# Reading a Nanobody Interface on a Cyanovirin-N Domain, One Mutation at a Time

A single aspartate stands out at this site: it is the only acidic residue on a surface made largely of aromatic, aliphatic and small polar side chains. It belongs to a Cyanovirin-N domain-containing protein from the fungus *Rhizoctonia solani*, and the binder facing it is a nanobody. Every structure and every outcome here comes from computation; nothing has been measured in the laboratory.

Target sequence: MPDLRSFDTCQNMRIKQYNWLVATTTTHSGQEAESEIDLNEFIGMGGVKAYWGGRNLSLFSTHLRMDGTVLQFTMVKMSGPKYDPIIEYEDGSINLKEHIWVDHEGKLVYVS

Starting nanobody sequence: EVQLVESGGGLVQAGGSLRLSCVASGIDFGEHAMAWYRQPPGNERDWVATIFRINTFYADSVKGRFTVSRDNAKNTLYLQMNSLEPEDTATYYCWDYYSKIWGQGTLVTVSS

Predicted complex (target, then binder):
Amino acid sequence: MPDLRSFDTCQNMRIKQYNWLVATTTTHSGQEAESEIDLNEFIGMGGVKAYWGGRNLSLFSTHLRMDGTVLQFTMVKMSGPKYDPIIEYEDGSINLKEHIWVDHEGKLVYVS
Amino acid sequence: EVQLVESGGGLVQAGGSLRLSCVASGIDFGEHAMAWYRQPPGNERDWVATIFRINTFYADSVKGRFTVSRDNAKNTLYLQMNSLEPEDTATYYCWDYYSKIWGQGTLVTVSS
Repeated sequence: MPDLRSFDTCQNMRIKQYNWLVATTTTHSGQEAESEIDLNEFIGMGGVKAYWGGRNLSLFSTHLRMDGTVLQFTMVKMSGPKYDPIIEYEDGSINLKEHIWVDHEGKLVYVS
Repeated sequence: EVQLVESGGGLVQAGGSLRLSCVASGIDFGEHAMAWYRQPPGNERDWVATIFRINTFYADSVKGRFTVSRDNAKNTLYLQMNSLEPEDTATYYCWDYYSKIWGQGTLVTVSS
């Protein structure tokens, strides 16, 4: 099996440009690296919660941010436009260490 | 401090076009759902269009004639108004659903 390391070995986890996870990782030799991965490629929003294996999480949510390994976000729900569209906000989270790992070269990878 | 400033209103003949702008400051503009509303003289404020990310929604009365768009690099919301009718005469306002702030409005007058 690949020598993948847990996402919780990373530091400075943060979100850039609405949907990019950025973290300080280490290579197998112990060197620090900076790596990015697009969360919209493997997390979607279904009904009232985020799910792995979907797409485009940030198109249905706002204020993506990291708390340790946990991605925090605000779901944006829009109901009928008959009179006045209603936008409702509801906070959610998903723990990225469930499917995000660090490879031998210090790159963030998604493992389904 | 959140501020929304509309511009681009004016007098135009029926059948003409105008583009309205709403410049936002003090918010993370790309994160916010935004809308255009309008208030015809002597009437209530009516919903016109809403945008969140790439999703757009329109009132039936403007569908096919008006286009809402945004430029996140310029913190600017746009409303392209084509095939204008006298019934489109109103003060047009931008609205930020998250901060719940209105702009000051820009007047559009469509003459016969």

Residues are numbered sequentially along each chain as shown, not by an antibody scheme. The aspartate is the target's Asp84. In the starting design, the binder's framework residue Tyr37 hydrogen-bonds to it, and Trp47 rests against it and Pro85. In CDR1, Glu31 engages the target's Tyr18, Thr62 and His63. In CDR2, Phe52 meets Val76, Arg53 reaches Ser58, Leu59 and Ser61, and Phe57 covers Met78. In CDR3, Tyr97 lies on Ile87, and Tyr98 on His63 and Tyr89. Each design below is compared with the template, the best design so far.

## 1. Ala33→Gly/Arg53→Tyr

Seemingly, this variant's affinity for the target is much lower than the template's, so the template stands. The binder's Arg53 hydrogen-bonds to the backbone of Ser58 and Ser61 and lies on Leu59, while Ala33 in CDR1 only grazes Ile87 and Tyr89. Neither replacement is placed reliably by the model. Losing arginine's charge and hydrogen bonds may matter, but the paired mutations cannot be separated here.

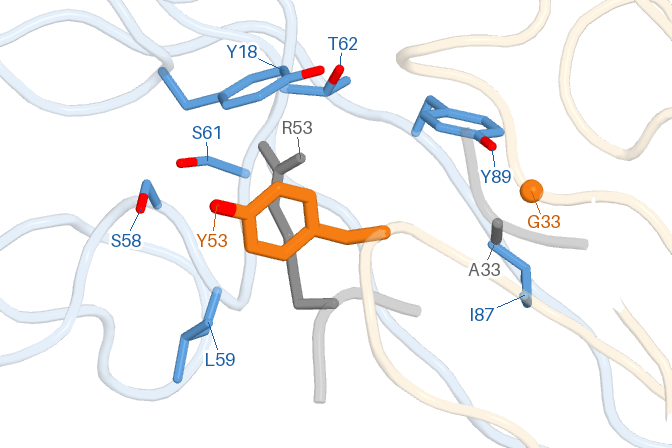
Ala33→Gly/Arg53→Tyr, with old side chains in gray, new ones in orange and the target's Ser58, Leu59, Ser61, Ile87 and Tyr89 among the residues in blue. Each close-up shows one of several predicted models, with close polar atoms joined by dashes; the text goes by what most predictions agree on, which may be fewer bonds.

## 2. Phe52→Tyr

If Phe52→Tyr were made, binding to the target would probably be compromised; the template is kept. In CDR2, Phe52 sits against the target's Val76, a greasy contact. The new tyrosine has no dependable position in the model. The likely difficulty is its added hydroxyl, a polar group beside an aliphatic side chain.

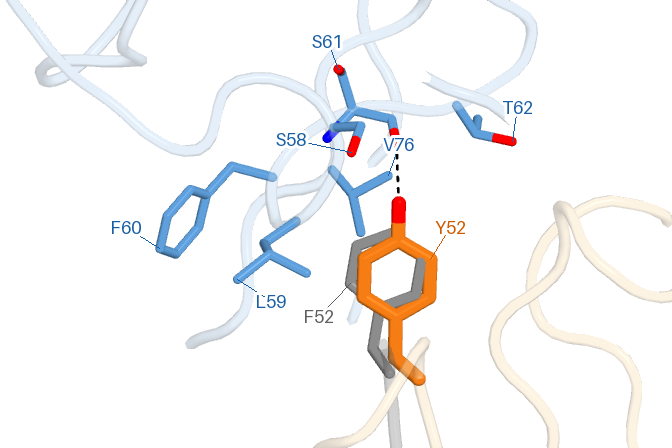
Phe52→Tyr in CDR2, near the target's Leu59, Phe60 and Val76.

## 3. Glu31→Ser

Consider Glu31→Ser. The predicted call: it reduces binding, and the template does not change. Glu31 touches the target's Tyr18 and His63, and its side chain hydrogen-bonds to Thr62 and to the backbone of His63. Serine keeps the hydrogen bonds to Thr62, including the one from the binder's own backbone, but loses Tyr18 and His63. Serine is probably too short to replace glutamate, even though Tyr97 now also touches Tyr89.

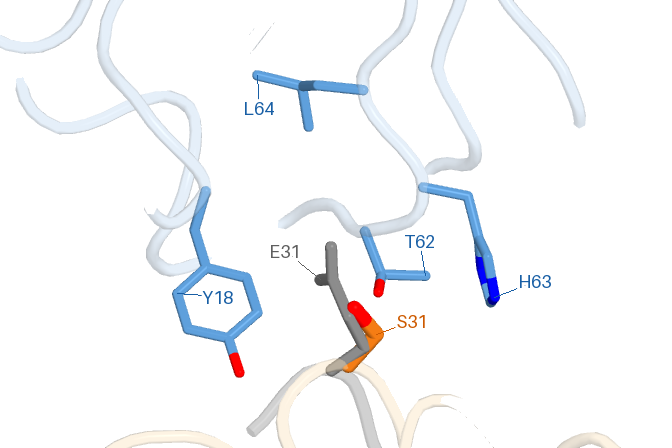
Glu31→Ser in CDR1, facing the target's Tyr18, Thr62 and His63.

## 4. Ile54→Trp/Tyr98→Gln

Carrying Ile54→Trp/Tyr98→Gln, the binder is probably stronger than the template, and it becomes the new template. In CDR2, Ile54 only grazes the target's Leu59, whereas tryptophan lies firmly against it. In CDR3, glutamine keeps Tyr98's contact with Tyr89 but gives up His63, and Glu31 loses its hydrogen bonds to Thr62. The broader apolar surface at position 54 may help, though the pair leaves the credit unassigned.

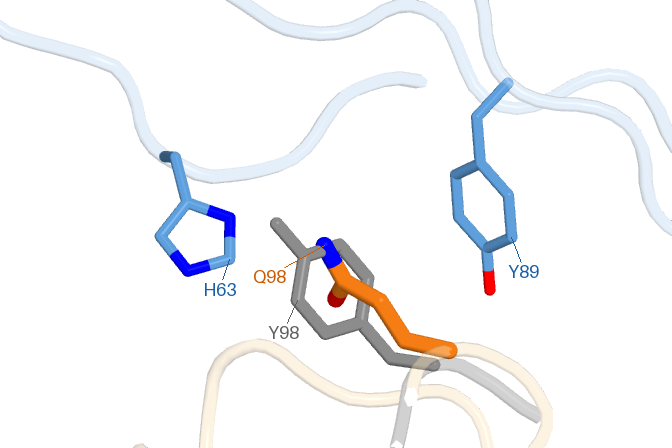
Tyr98→Gln in CDR3, beside the target's His63 and Tyr89.

## 5. Gly30→Trp/His32→Tyr

According to the prediction, Gly30→Trp/His32→Tyr makes the binder much worse at holding the target, and the template is retained. Both positions are in CDR1, on either side of Glu31. Gly30 merely brushes the target's Tyr18, and His32 has no steady contact. Neither new aromatic ring settles into a trustworthy position. Two bulky side chains may crowd this loop, but the model does not show which one does the harm.

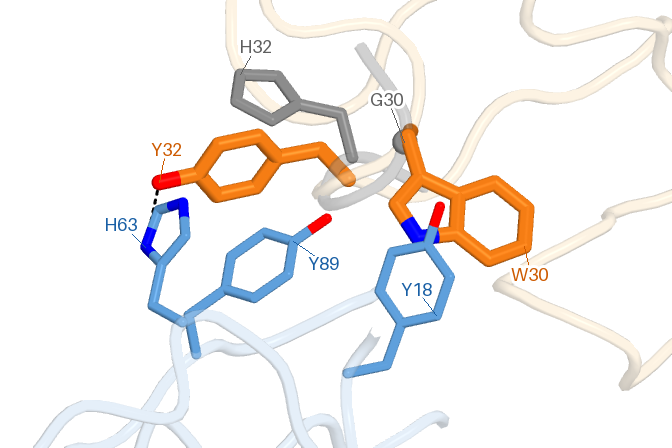
Gly30→Trp/His32→Tyr in CDR1, near the target's Tyr18, His63 and Tyr89.

## 6. Asn55→Arg

In the Asn55→Arg variant, the binder's predicted hold on the target is stronger, and this design becomes the template. Asn55, in CDR2, scarcely reaches the target's Leu59. Arginine lies along Leu59 and Phe60, and its side chain hydrogen-bonds to the backbone of Leu59. The inferred advantage is a long side chain that offers both apolar surface and hydrogen-bonding capacity.

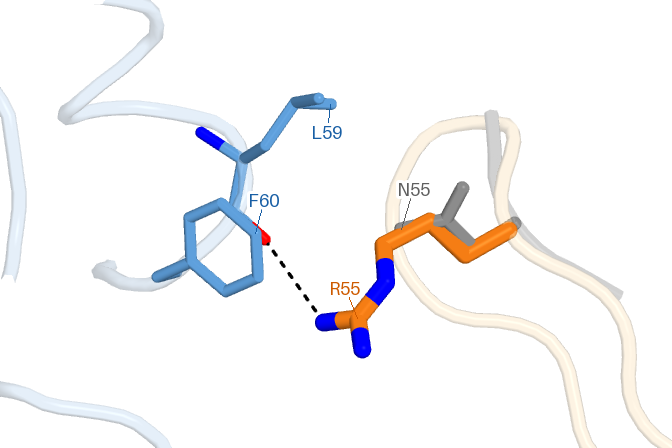
Asn55→Arg in CDR2, next to the target's Leu59 and Phe60.

## 7. Glu31→Ser

Seemingly, the affinity of the Glu31→Ser variant is far lower than that of the present template, which stays in place. Glu31 now touches the target's Tyr18, Thr62 and His63 and hydrogen-bonds to the backbone of His63. Serine leaves only a hydrogen bond from its own backbone to Thr62. Elsewhere, Tyr37 loses its packing on Asp84 and Gln98 its contact with Tyr89. As before, the short side chain probably cannot do glutamate's work.

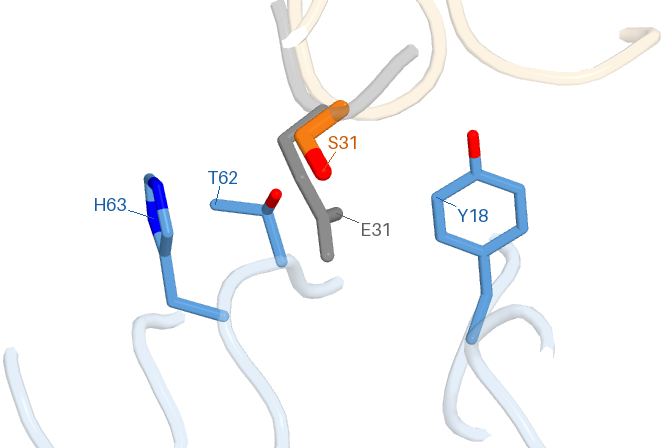
Glu31→Ser in the current template, facing the target's Tyr18, Thr62 and His63.

## 8. Arg53→Tyr

If Arg53→Tyr were made alone, binding would probably be severely compromised; the template is unchanged. Arg53 lies against the target's Tyr18 and Leu59 and hydrogen-bonds to the backbone of Ser58 and Ser61. Tyrosine again lacks a reliable position. With Ala33 intact, this mutation is predicted to be harmful by itself, presumably because an aromatic ring cannot stand in for a long, charged side chain.

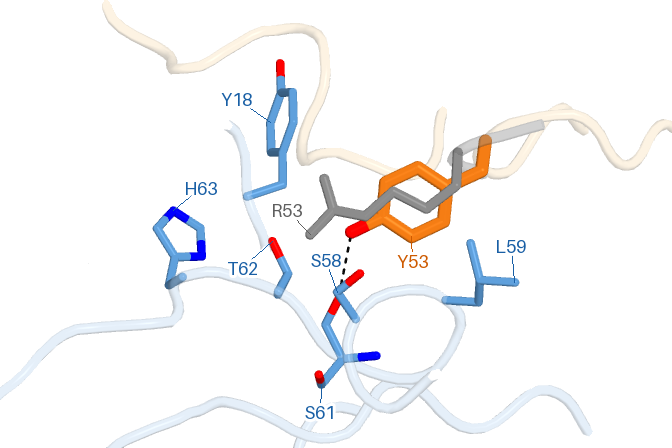
Arg53→Tyr in CDR2, near the target's Tyr18, Ser58, Leu59 and Ser61.

## 9. Trp54→Val

Consider Trp54→Val. The predicted call: it enhances binding, and the valine is carried forward. Both side chains rest on the target's Leu59, so the direct contact barely distinguishes them. Phe52, close by in CDR2, also gains contact with Ser61. A compact apolar side chain may simply be sufficient here, without tryptophan's bulk.

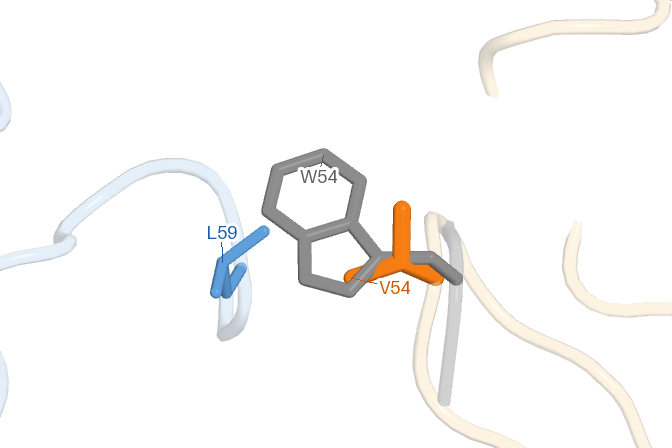
Trp54→Val in CDR2, against the target's Leu59.

## 10. Phe29→Ala/Gln98→Tyr

Carrying Phe29→Ala/Gln98→Tyr, the binder is probably about the same as the template, which is therefore kept. Phe29, in CDR1, has no steady target contact, and neither does alanine. Tyr98 regains His63, keeps Tyr89 and adds a hydrogen bond from its own backbone to Tyr89. Asp28 also gains contact with Tyr18, but Phe52 loses Ser61 and Arg55 its packing on Leu59. Gains and losses may offset each other.

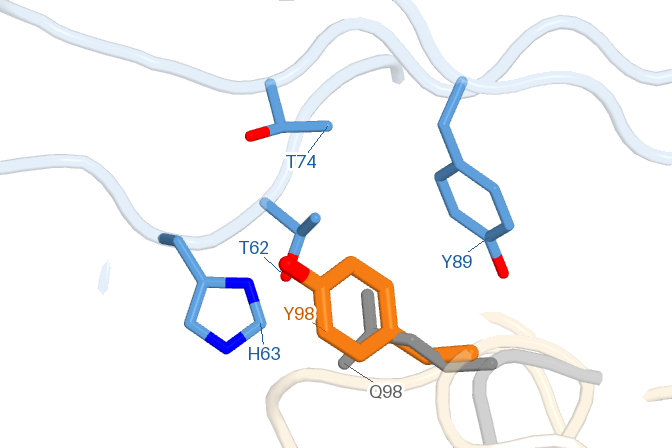
Gln98→Tyr in CDR3, near the target's His63 and Tyr89.

## 11. Ala33→Pro

According to the prediction, Ala33→Pro makes the binder worse at holding the target, and the template remains. Ala33 only grazes the target's Ile87 and Tyr89, while proline packs on Val76 and Ile87. That looks like a gain, yet Gln98 loses Tyr89. The contacts do not fully explain the result; proline's rigidity may disturb the loop.

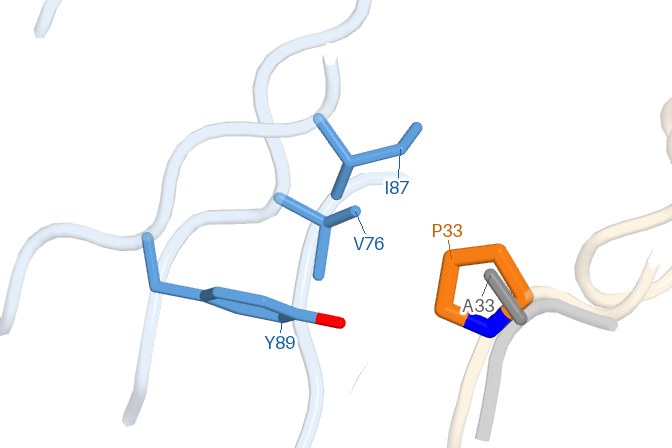
Ala33→Pro in CDR1, near the target's Val76, Ile87 and Tyr89.

## 12. Phe52→Trp

In the Phe52→Trp variant, the binder's predicted hold on the target is much weaker, and the template is retained. Phe52 now spans the target's Leu59, Phe60, Ser61, Thr62 and Val76. Tryptophan reaches Met78 and hydrogen-bonds to the backbone of Leu59, but no longer packs on Leu59 or Phe60, and Arg55 loses its packing on Leu59 too. The larger ring probably fits this crowded patch poorly.

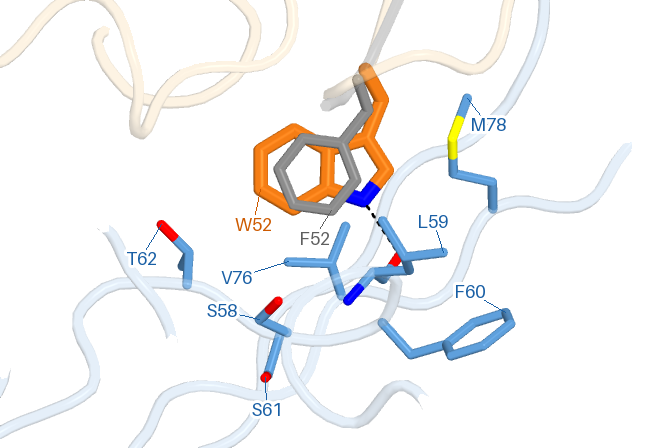
Phe52→Trp in CDR2, among the target's Leu59, Phe60, Thr62, Val76 and Met78.

## 13. Arg55→Phe

Seemingly, the affinity of the Arg55→Phe variant is lower than the template's, so arginine stays. Phenylalanine still lies on the target's Leu59 and Phe60 but cannot make arginine's hydrogen bond to the backbone of Leu59. Phe52 and Val54 also lose contact with Leu59. Apolar surface alone is apparently not enough here.

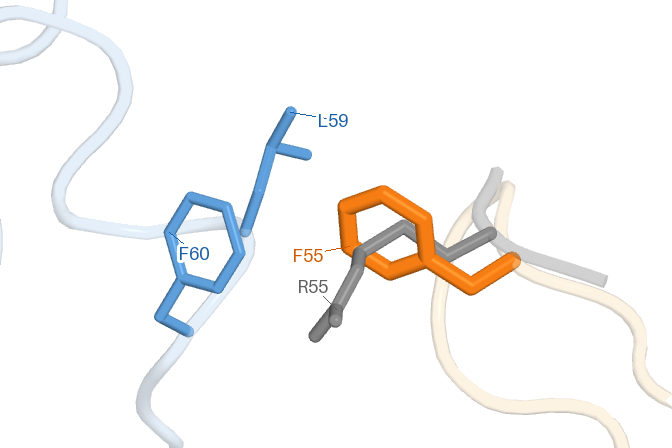
Arg55→Phe in CDR2, against the target's Leu59 and Phe60.

## 14. Phe57→Ile/Tyr97→Trp

If Phe57→Ile/Tyr97→Trp were made, binding would probably be compromised, and the template is kept. Isoleucine maintains Phe57's contact with the target's Met78. In CDR3, tryptophan stays on Ile87 and adds Pro85, while Tyr37 loses its packing on Asp84. That loss may contribute, but the contacts give no clear explanation, and the two mutations remain entangled.

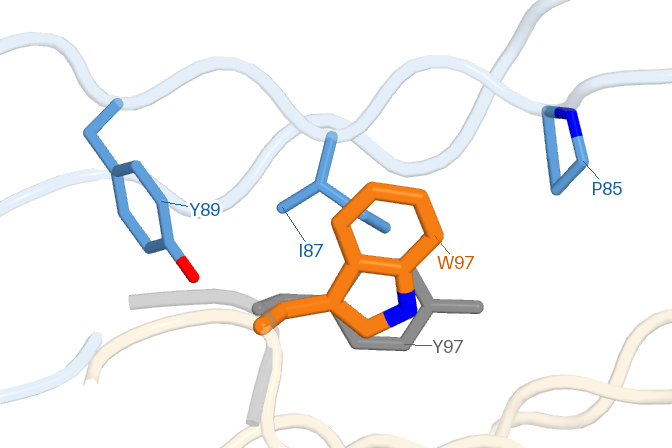
Tyr97→Trp in CDR3, near the target's Pro85, Ile87 and Tyr89.

## 15. Tyr97→Lys

Consider Tyr97→Lys. The predicted call: it sharply reduces binding, and the template stands. Lysine forms a salt bridge with the target's Asp84, hydrogen-bonds to the backbone of Pro85 and still touches Ile87. Meanwhile, Phe52 loses Leu59, Phe60 and Ser61. The new charge pairing evidently does not make up for the lost aromatic ring and the disrupted CDR2 contacts.

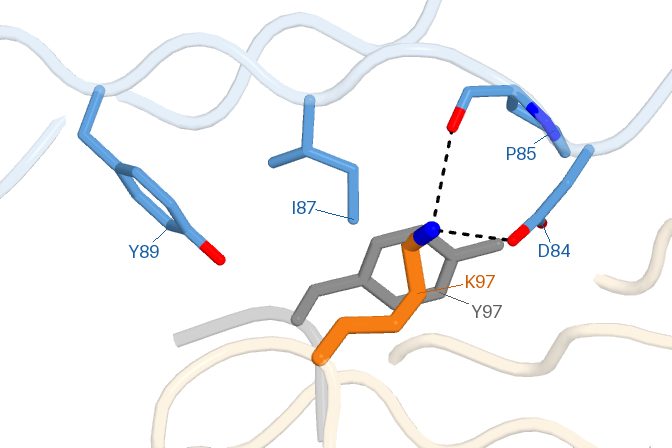
Tyr97→Lys in CDR3, near the target's Asp84, Pro85 and Ile87.

## 16. Val54→Ile/Arg55→Tyr

Carrying Val54→Ile/Arg55→Tyr, the binder is probably far weaker than the template, which is unchanged. Both new side chains only graze the target's Leu59, and Tyr55 touches Phe60 just as lightly. Arginine's hydrogen bond to the backbone of Leu59 disappears, and Phe52 loses Leu59 and Ser61. Weaker anchoring around Leu59 is a reasonable inference, with the blame undivided.

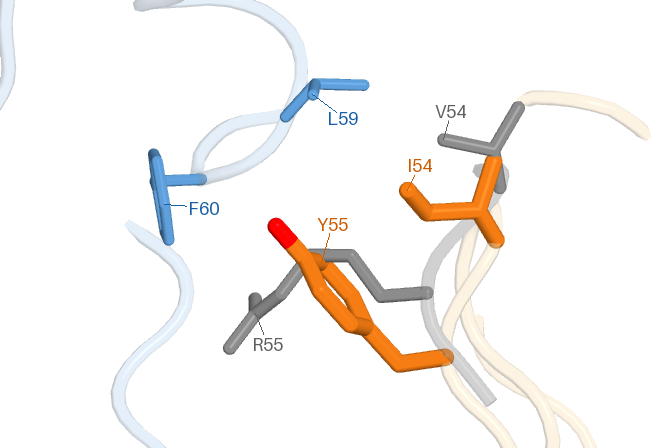
Val54→Ile/Arg55→Tyr in CDR2, near the target's Leu59 and Phe60.

## 17. Arg55→Ile

According to the prediction, Arg55→Ile makes the binder worse at holding the target, so the template keeps its arginine. Isoleucine only skims the target's Leu59 and Phe60 and cannot hydrogen-bond through its side chain. Val54 loses Leu59, and Phe52 exchanges Ser61 for Met78. A short, purely apolar side chain is probably a poor substitute for arginine.

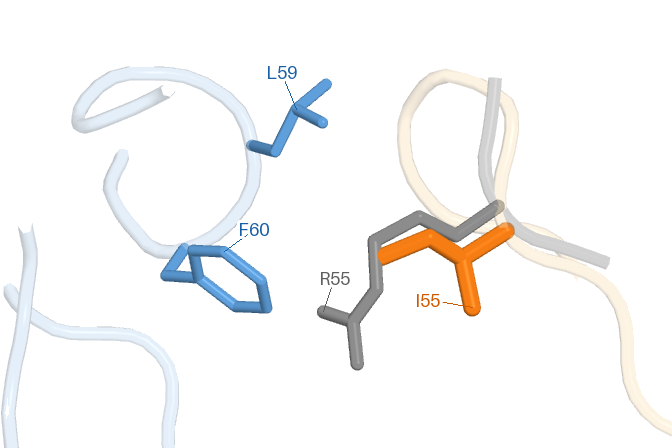
Arg55→Ile in CDR2, near the target's Leu59 and Phe60.

## The best design

The best design is the template carrying Ile54→Val, Asn55→Arg and Tyr98→Gln relative to the start. Its predicted binding is far better than that of the starting nanobody.

Final nanobody sequence: EVQLVESGGGLVQAGGSLRLSCVASGIDFGEHAMAWYRQPPGNERDWVATIFRVRTFYADSVKGRFTVSRDNAKNTLYLQMNSLEPEDTATYYCWDYQSKIWGQGTLVTVSS

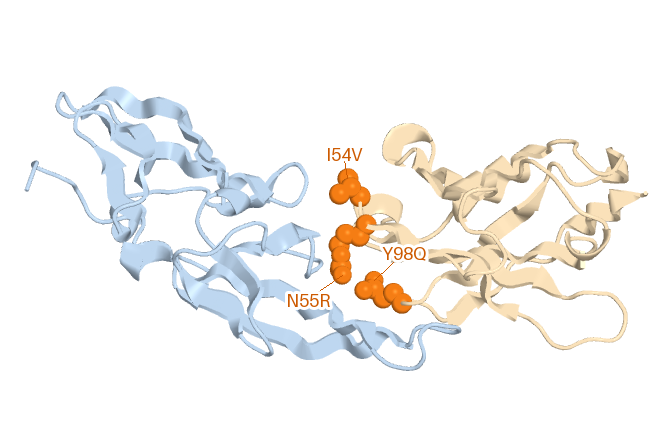
The whole final complex, with the target in pale blue, the binder in pale orange and the side chains that differ from the start as orange spheres.

## What this target wants from a binder

The predictions favor a CDR2 that grips the target's Leu59 region. Position 55 wants arginine, which combines reach, apolar contact and a hydrogen bond; phenylalanine and isoleucine both fall short, as does tyrosine in a paired design. Position 53 also wants arginine, not tyrosine. Position 52 wants phenylalanine, since both tyrosine and tryptophan are predicted to weaken binding. At position 54, valine is favored over tryptophan, but its merit relative to isoleucine is never tested alone.

In CDR1, position 31 wants glutamate, long enough to engage Tyr18 and His63; serine is disfavored in both templates. Proline at position 33 is best avoided, as is the bulky aromatic pair at positions 30 and 32. In CDR3, position 97 favors tyrosine over lysine, even though lysine pairs with Asp84; the case against tryptophan is less certain because it arrives with a mutation at position 57. Position 98 seems tolerant, with glutamine and tyrosine giving similar predictions, although that comparison also includes a change at position 29. Tyr37 and Trp47 address Asp84 from the framework and are never varied, so keeping them is prudent rather than proven.

The broader lesson is that a new contact is not automatically a gain: the predictions favor mutations that add contacts without disturbing neighbors already in place.